The site on the biotin carboxyl carrier protein subunit of bacterial acetyl-CoA carboxylase posed a mixed chemical problem. It presented strand edges with exposed backbone, hydrophobic side chains and several glutamates, each calling for a different kind of partner. The binder was an antibody Fv. All structures and binding outcomes here were computed, and none was measured.

Target: MSKIVAVMAGNVYQILVKPGDQVEAGQNVVVLESMKMEIAITVGSGGTVKEVIVSEGDFVNEGDLLIELE

Starting Fv: VH: EVQLVESGGGVVQPGGSLRLSCAASGFTFDNLGSHWVRQAPGKGLEWVSVIRGVGGRTYYADSVKGRFSISRDDSKNSLYLQMNSLRTEDTALYYCAKAETFPTSYPGVAIVGMAVWGQGTTVTVSS VL: QSVLTQPPSASGTPGQRVTISCSGSSSNIGRYRVNWYQQLPGTAPKLLIYSNNYRPSGVPDRFSGSKSGTSASLAISGLQSEDEADYYCAARENSTHLVFGGGTKLTVL

In silico complex, binder last:
Amino acid sequence: MSKIVAVMAGNVYQILVKPGDQVEAGQNVVVLESMKMEIAITVGSGGTVKEVIVSEGDFVNEGDLLIELE
Amino acid sequence: EVQLVESGGGVVQPGGSLRLSCAASGFTFDNLGSHWVRQAPGKGLEWVSVIRGVGGRTYYADSVKGRFSISRDDSKNSLYLQMNSLRTEDTALYYCAKAETFPTSYPGVAIVGMAVWGQGTTVTVSS
Amino acid sequence: QSVLTQPPSASGTPGQRVTISCSGSSSNIGRYRVNWYQQLPGTAPKLLIYSNNYRPSGVPDRFSGSKSGTSASLAISGLQSEDEADYYCAARENSTHLVFGGGTKLTVL
């Protein structure tokens, strides 16, 4: 079970996956808008998406949980 | 080898319809953003439409809103543009373009940019 | 539907440095990062610069980008004949729309 967290503060711009999706290492799962940049958050290792914790438009802080993998 | 190949262009009269297709090979369409961009003869690039995000949200340039519809079919790995109520000013070369990410020195973080383009399909609207 | 303004043409001789400007507003370049595209004659656009000043793999370092306020600039040093092309700046206008500059035709004399 893995957790994907925000690497910096920002607003959730895009959510790219949903519960049940299979993801591979290096796959993009969330895009944050931070400091006028679009920053894609990638997974380190593959898995199945269990839950997407955030919604588009949410503000997140560094370390906030974005996605849980099974 | 990564490619986008557009098709479905042609000659139509004003008020007509066309459906453009864009087939991807060497990769699969994802939710990052898939775009149509057009270029009228002798003119510059004009963004037309995007489909993005897990919900497949769609957005359109004001010049085509209400007349054009973008969609994506994952089973065929293809992007589409349904163009209705065509006008002479819609005459252009239509490109399919896909957003991708570029690596940074920070692990787990990438920058988004529109990196993959097809060669275009020509739409001519004339009477 | 944006107003990103580029000069319609630019020119230089081989070896020279040429700059191409891109002027926008607070709703686009003032708020969002700028990409640059190169379009060689008869070909599709190619991403040349992303996120203001980064080069994709394979783009020579003689191409550079910069941004200040609501304006951006593409610089080409050591100009070569194969650089003859159209160049477009691009940026987001808002959360939903993209905009392109009108394009600059670069001629290498």

Numbering runs sequentially along each chain, and residues without a VH or VL label are the target's. At the start, CDR-H1 and CDR-H2 lay along Y13 to K18 and reached E56, CDR-H3 paired with the backbone of E38, A40 and T42, and VL met Y13, E33 and K36 to E38. Each step mutated the incumbent, the best design so far, and was compared with it.

Step 1 combined VH R52->N, T101->I and V109->T, and predicted affinity declined. VH R52 in CDR-H2 had rested on Y13 and Q14. In CDR-H3, VH V109 had packed against V7 and I39, while VH T101 only grazed N28 and A40. Shortening the arginine or putting a hydroxyl in the hydrophobic contact may have hurt, but the variant had no reliable pose to check.

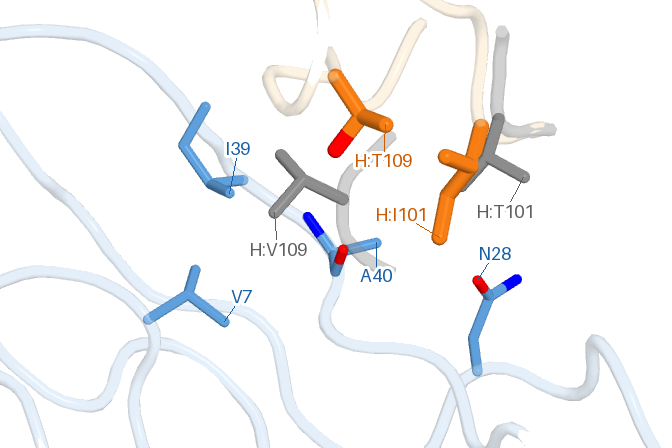
VH V109->T and T101->I are overlaid on the earlier pose near V7, N28, I39 and A40, with old side chains gray, new ones orange and target residues blue. The close-ups each come from a single predicted structure, whose polar contacts are dashed; the text follows the consensus of the predictions, so the two can differ.

In step 2, VL S51->Q, R92->N and S95->F made for an essentially unchanged binder in the prediction. VL S51 had skimmed M37. In CDR-L3, VL R92 had packed on Y13 and formed salt bridges with E33 and E38, and the VL S95 backbone had bonded to Y13. With the new pose uncertain, the tolerance of the lost charge went unexplained, and the incumbent stayed.

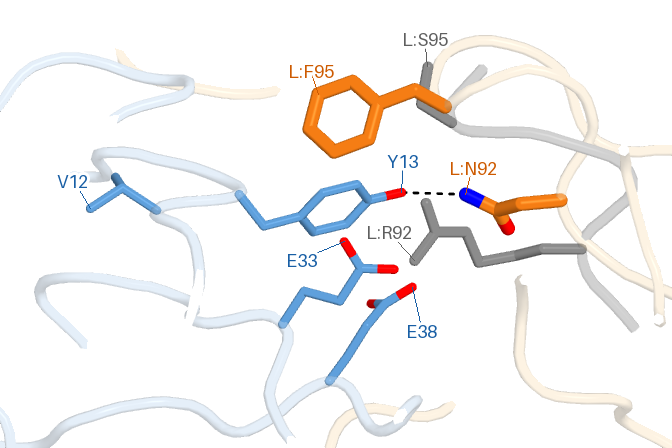
VL R92->N and S95->F are shown with V12, Y13, E33 and E38.

Step 3 modified the binder through VL R92->I alone, and modelled affinity fell. No dependable pose emerged. Isoleucine could not pair with either glutamate, although charge was probably not the whole story, since the variant carrying neutral, polar asparagine had held level.

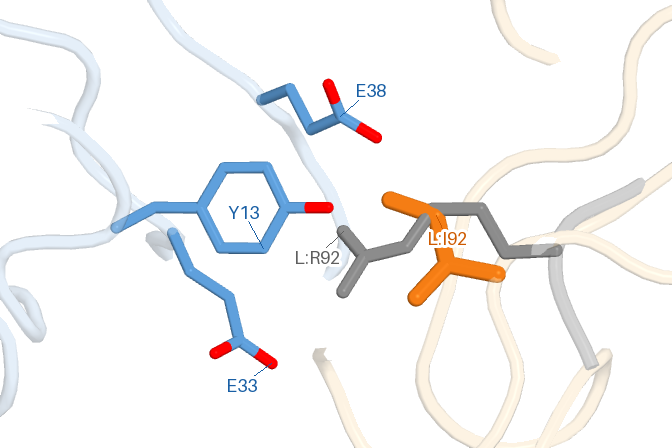
VL R92->I is shown with Y13, E33 and E38.

For step 4, VH S105->P and A115->G with VL S95->R, computed affinity stayed level. Neither CDR-H3 position held a steady contact before or after. VL R95 kept the backbone bond to Y13, packed against that residue and bonded to the V12 backbone. However, VH G108 lost its pairing with T42 and VH V109 left V7, perhaps cancelling the gain. Nothing was kept.

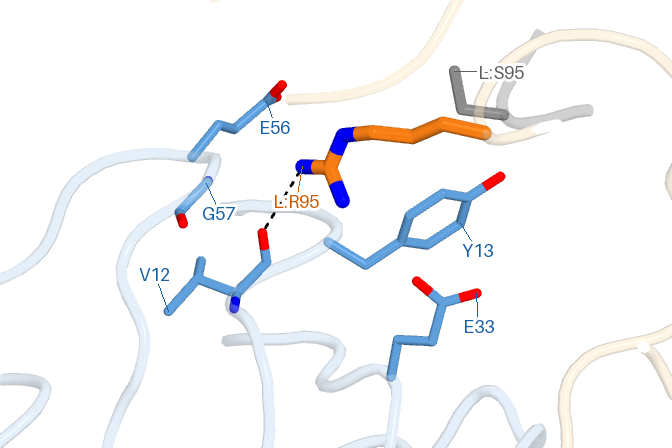
VL S95->R is shown with V12, Y13, E33 and E56.

Step 5, VH R57->K with VL Y32->S and R33->T, was predicted to enhance affinity. VH K57 preserved the arginine's packing and salt bridge with E56. In CDR-L1, VL S32 brushed only K36, where tyrosine had also brushed E33. VL T33 still packed on M37 and added a backbone hydrogen bond with K36, while VH T101 gained packing and a bond with N28. Smaller side chains may have let CDR-L1 settle closer, but no mutation was isolated. All three entered the incumbent.

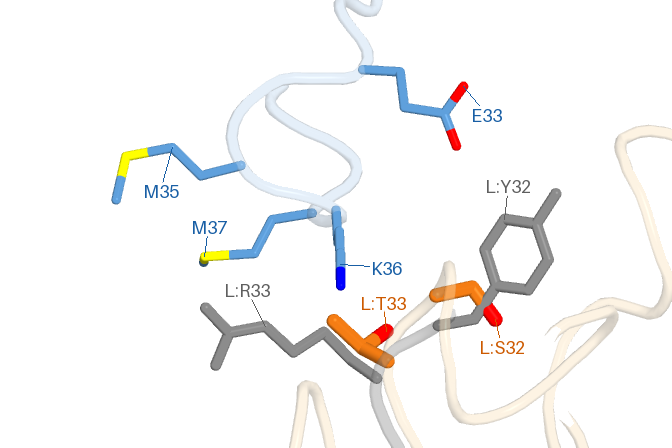
VL R33->T and Y32->S are shown with E33, M35, K36 and M37.

With VH G53->S in step 6, modelled affinity was higher. This CDR-H2 glycine had hardly reached Q14 and I15, whereas serine hydrogen-bonded to E56. A small hydroxyl donor suits a carboxylate, and it apparently outweighed the loss of the contacts between VH T101 and N28. The serine was carried forward.

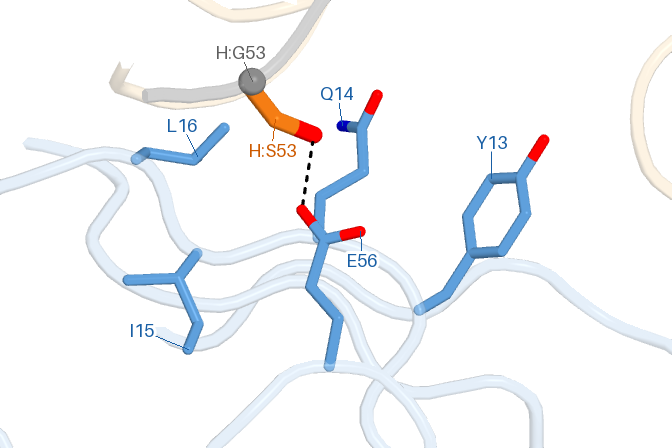
VH G53->S is shown with Q14, I15 and E56.

For the VH L32->M variant of step 7, predicted affinity held steady. Methionine kept this CDR-H1 position against L16 and extended to N28. Either hydrophobic side chain seemed adequate, and leucine remained.

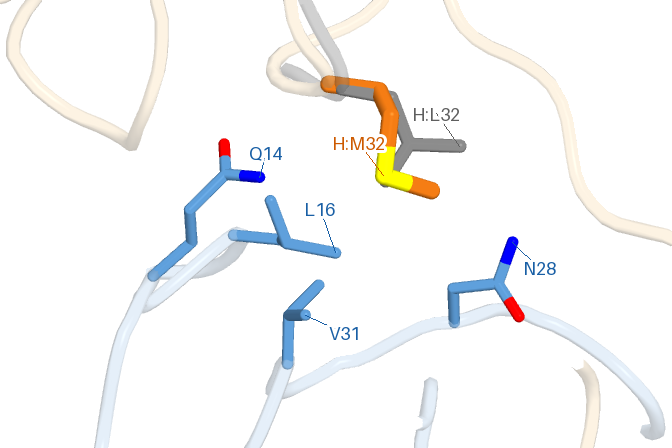
VH L32->M is shown with Q14, L16, N28 and V31.

In step 8, VH S53->G, V54->A and V112->T made for a weaker predicted binder. The reversion removed the serine's bond to E56. VH A54 kept its backbone pairing with I15 and still met L16 and V17, but lost valine's packing on I15 and K18. In CDR-H3, VH T112 bonded to E38 but gave up valine's backbone pairing there and its packing on V31 and E38. VH R52 and VL S95 also lost bonds to Y13. Step 6 implicated the reversion, and thinner packing probably added to the cost.

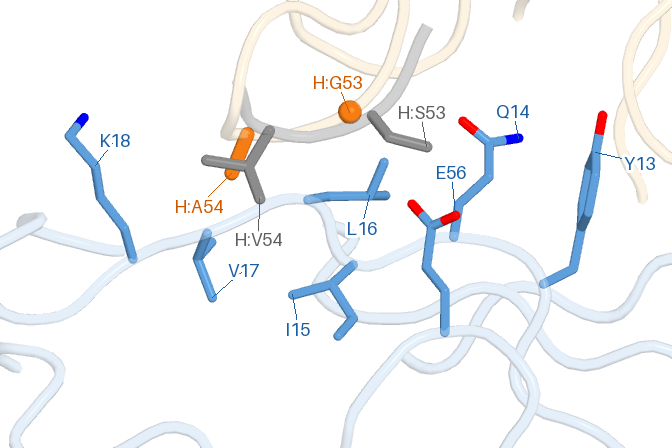
VH V54->A and S53->G are shown with I15, L16, V17, K18 and E56.

Step 9 introduced VH T101->S and I111->L with VL R31->M, and computed affinity fell. VH S101 gained a bond to N28, VH L111 packed on M37 as isoleucine had, and VL M31 stayed marginal to E33 and K36. The losses appeared in CDR-H2. VH V54 lost its backbone pairing with I15, and VH R52 traded an E56 salt bridge and a bond to the Y13 backbone for other bonds to Y13 and Q14. That shift may have been the cause.

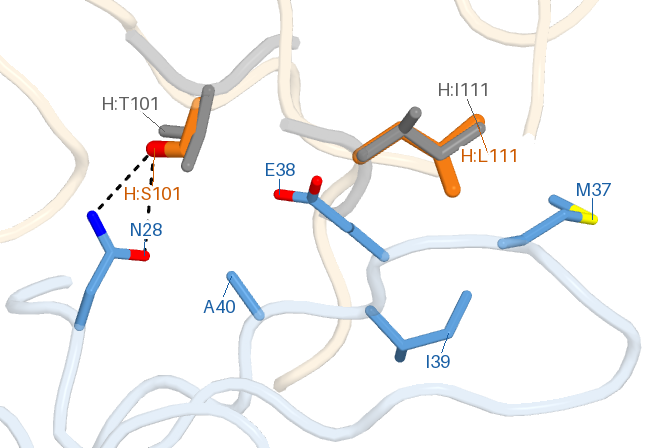
VH I111->L and T101->S are shown with N28, M37, I39 and A40.

For VH L32->P in step 10, predicted affinity dropped sharply. The pose could not be modelled with confidence. Proline lacks both an amide hydrogen and the reach of leucine or methionine, so it plausibly distorted CDR-H1 and uncovered L16.

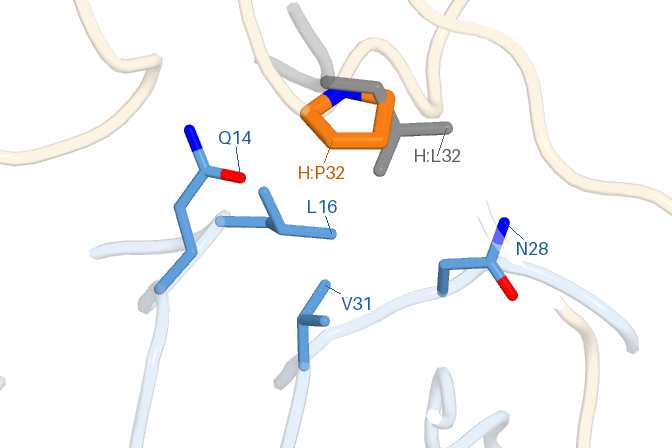
VH L32->P is shown with Q14, L16, N28 and V31.

Step 11, VL R92->Y, was predicted to reduce affinity greatly. Arginine had bonded to and packed on Y13 while bridging E33 and E38. No trustworthy pose was found, but a rigid, neutral ring seemed ill suited to that acidic spot.

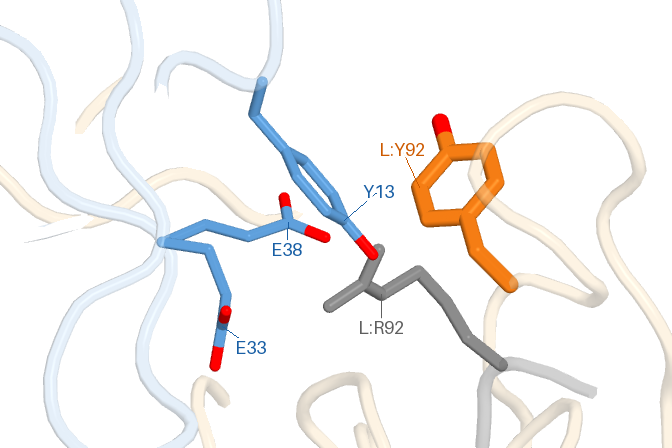
VL R92->Y is shown with Y13, E33 and E38.

With VL R31->G in step 12, computed affinity was higher. Both residues made only glancing contact with E33 and K36. Elsewhere, VH S53 gained a bond to Q14 and VL R92 lost one to Y13. The contacts did not clearly explain the gain, though glycine may have freed CDR-L1 or eased repulsion from K36. It joined the incumbent.

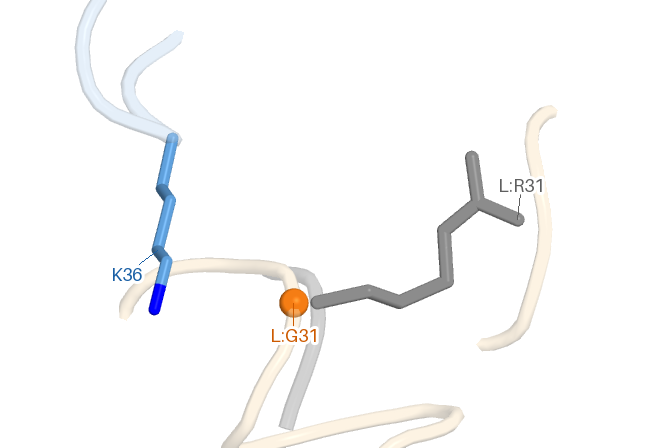
VL R31->G is shown with K36.

For step 13, VH S53->V and V112->A with VL S95->T, predicted affinity declined steeply. Valine could not replace the serine's bonds to Q14 and E56, and alanine offered less surface for V31 and E38. VL S95 had bonded to Y13 through its backbone, which threonine could in principle do too. The pose was unresolved, and the loss could not be apportioned.

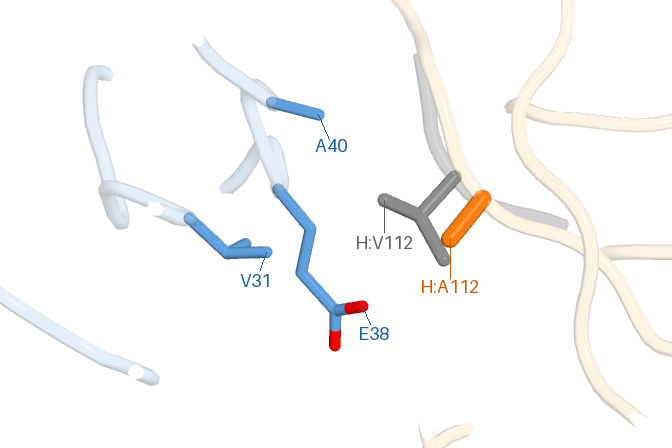
VH V112->A is shown with V31, E38 and A40.

In step 14, VH G55->R and Y106->I with VL N94->G made for a stronger predicted binder. None of these positions, in CDR-H2, CDR-H3 and CDR-L3 respectively, touched the target steadily before or after. The contacts gave no explanation, and an effect on loop shape was only a guess. All three were retained.

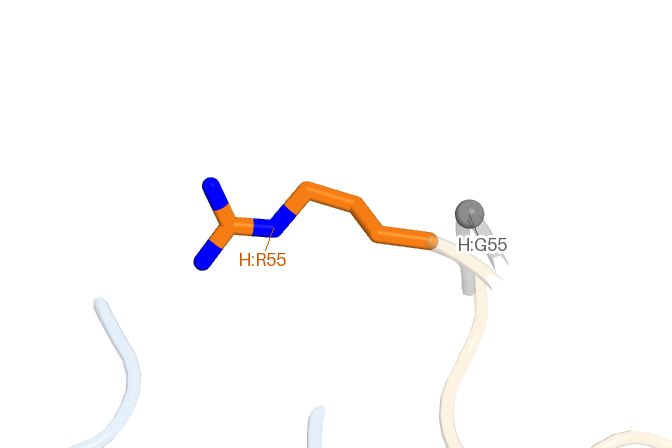
VH G55->R is shown, with no target residue near enough to draw.

Step 15 brought in VH L32->S, A110->S and V112->Y, and modelled affinity fell heavily. VH S32 scarcely reached L16, while VH S110 preserved the backbone pairing with A40. VH Y112 packed on V31 and A40 and bonded to N28, but lost E38. VH V109 gained I39, yet bonds from VH N31 to Q14, VH R52 to Y13 and VH G108 to T42 disappeared. An exposed L16 and a CDR-H3 displaced by the large ring were both plausible causes.

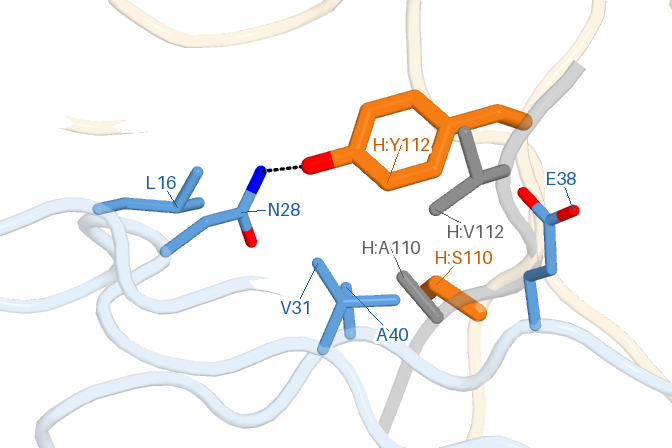
VH V112->Y and A110->S are shown with N28, V31, E38 and A40.

In step 16, VL R92->Y was tried on the newer incumbent, and predicted affinity again fell far. Tyrosine packed on E38, without either salt bridge or the Y13 packing. VH N31 lost its bond to Q14 and VH R52 its bond to the Y13 backbone. New contacts from VH R52 to Y13, VH T101 to N28 and VH V109 to I39 evidently did not compensate.

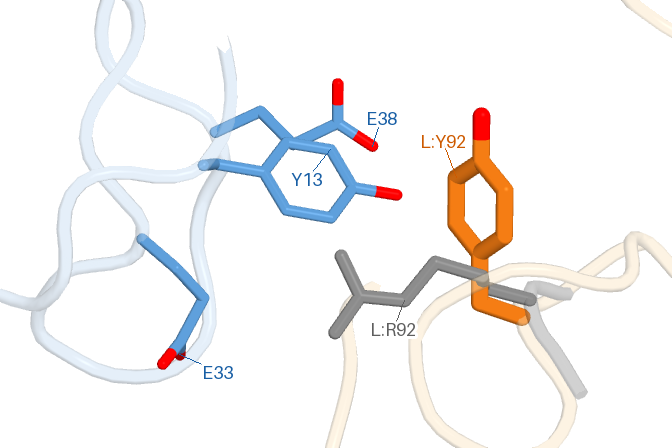
VL R92->Y is shown with Y13, E33 and E38.

Step 17, VL R92->W, was predicted to reduce affinity severely. Tryptophan hydrogen-bonded to E38 but replaced neither the salt bridges nor the Y13 packing. The same VH N31 and VH R52 bonds were lost, although an unfavorable approach of VL K67 to K36 also went away. Aromatic bulk here appeared to disturb the interface well beyond CDR-L3.

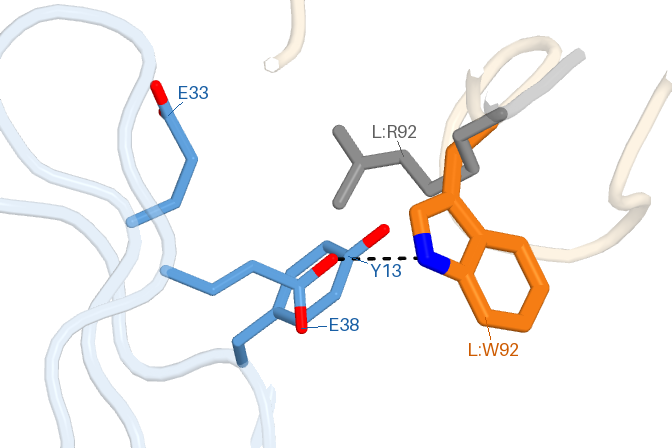
VL R92->W is shown with Y13, E33 and E38.

The best design was the incumbent from step 14, with a confidently modelled interface and far better predicted binding than the start. It carried VH G53->S, G55->R, R57->K and Y106->I, and VL R31->G, Y32->S, R33->T and N94->G.

Final Fv: VH: EVQLVESGGGVVQPGGSLRLSCAASGFTFDNLGSHWVRQAPGKGLEWVSVIRSVRGKTYYADSVKGRFSISRDDSKNSLYLQMNSLRTEDTALYYCAKAETFPTSIPGVAIVGMAVWGQGTTVTVSS VL: QSVLTQPPSASGTPGQRVTISCSGSSSNIGGSTVNWYQQLPGTAPKLLIYSNNYRPSGVPDRFSGSKSGTSASLAISGLQSEDEADYYCAAREGSTHLVFGGGTKLTVL

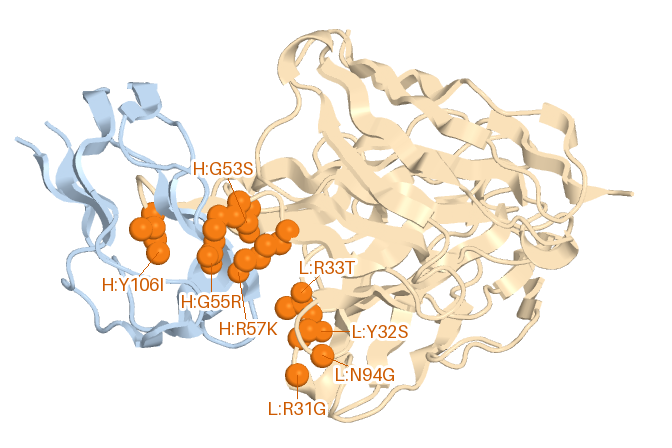
The final complex is shown with the target pale blue, the binder pale orange and the side chains that differ from the start as orange spheres.

The predictions favored a binder that paired its backbone with the target's strands: VH V54 with I15, and VH G108, A110 and V112 with T42, A40 and E38. L16 was best covered by leucine or methionine at VH 32. Valines at VH 54, 109 and 112 supplied compact packing, though they were only ever replaced alongside other mutations. E56 suited a small donor at VH 53 and lysine or arginine at VH 57. VH R52 lay against Y13 and Q14, and arginine was the best-supported choice at VL 92, facing Y13, E33 and E38. Near K36 and M37, the models preferred small residues at VL 31 to 33.

They argued against proline at VH 32 and against isoleucine or, above all, aromatic rings at VL 92. More tentatively, they disfavored shrinking the hydrophobic contacts or enlarging VH 112. New side-chain contacts brought no predicted gain when backbone pairing with the strands was lost along the way.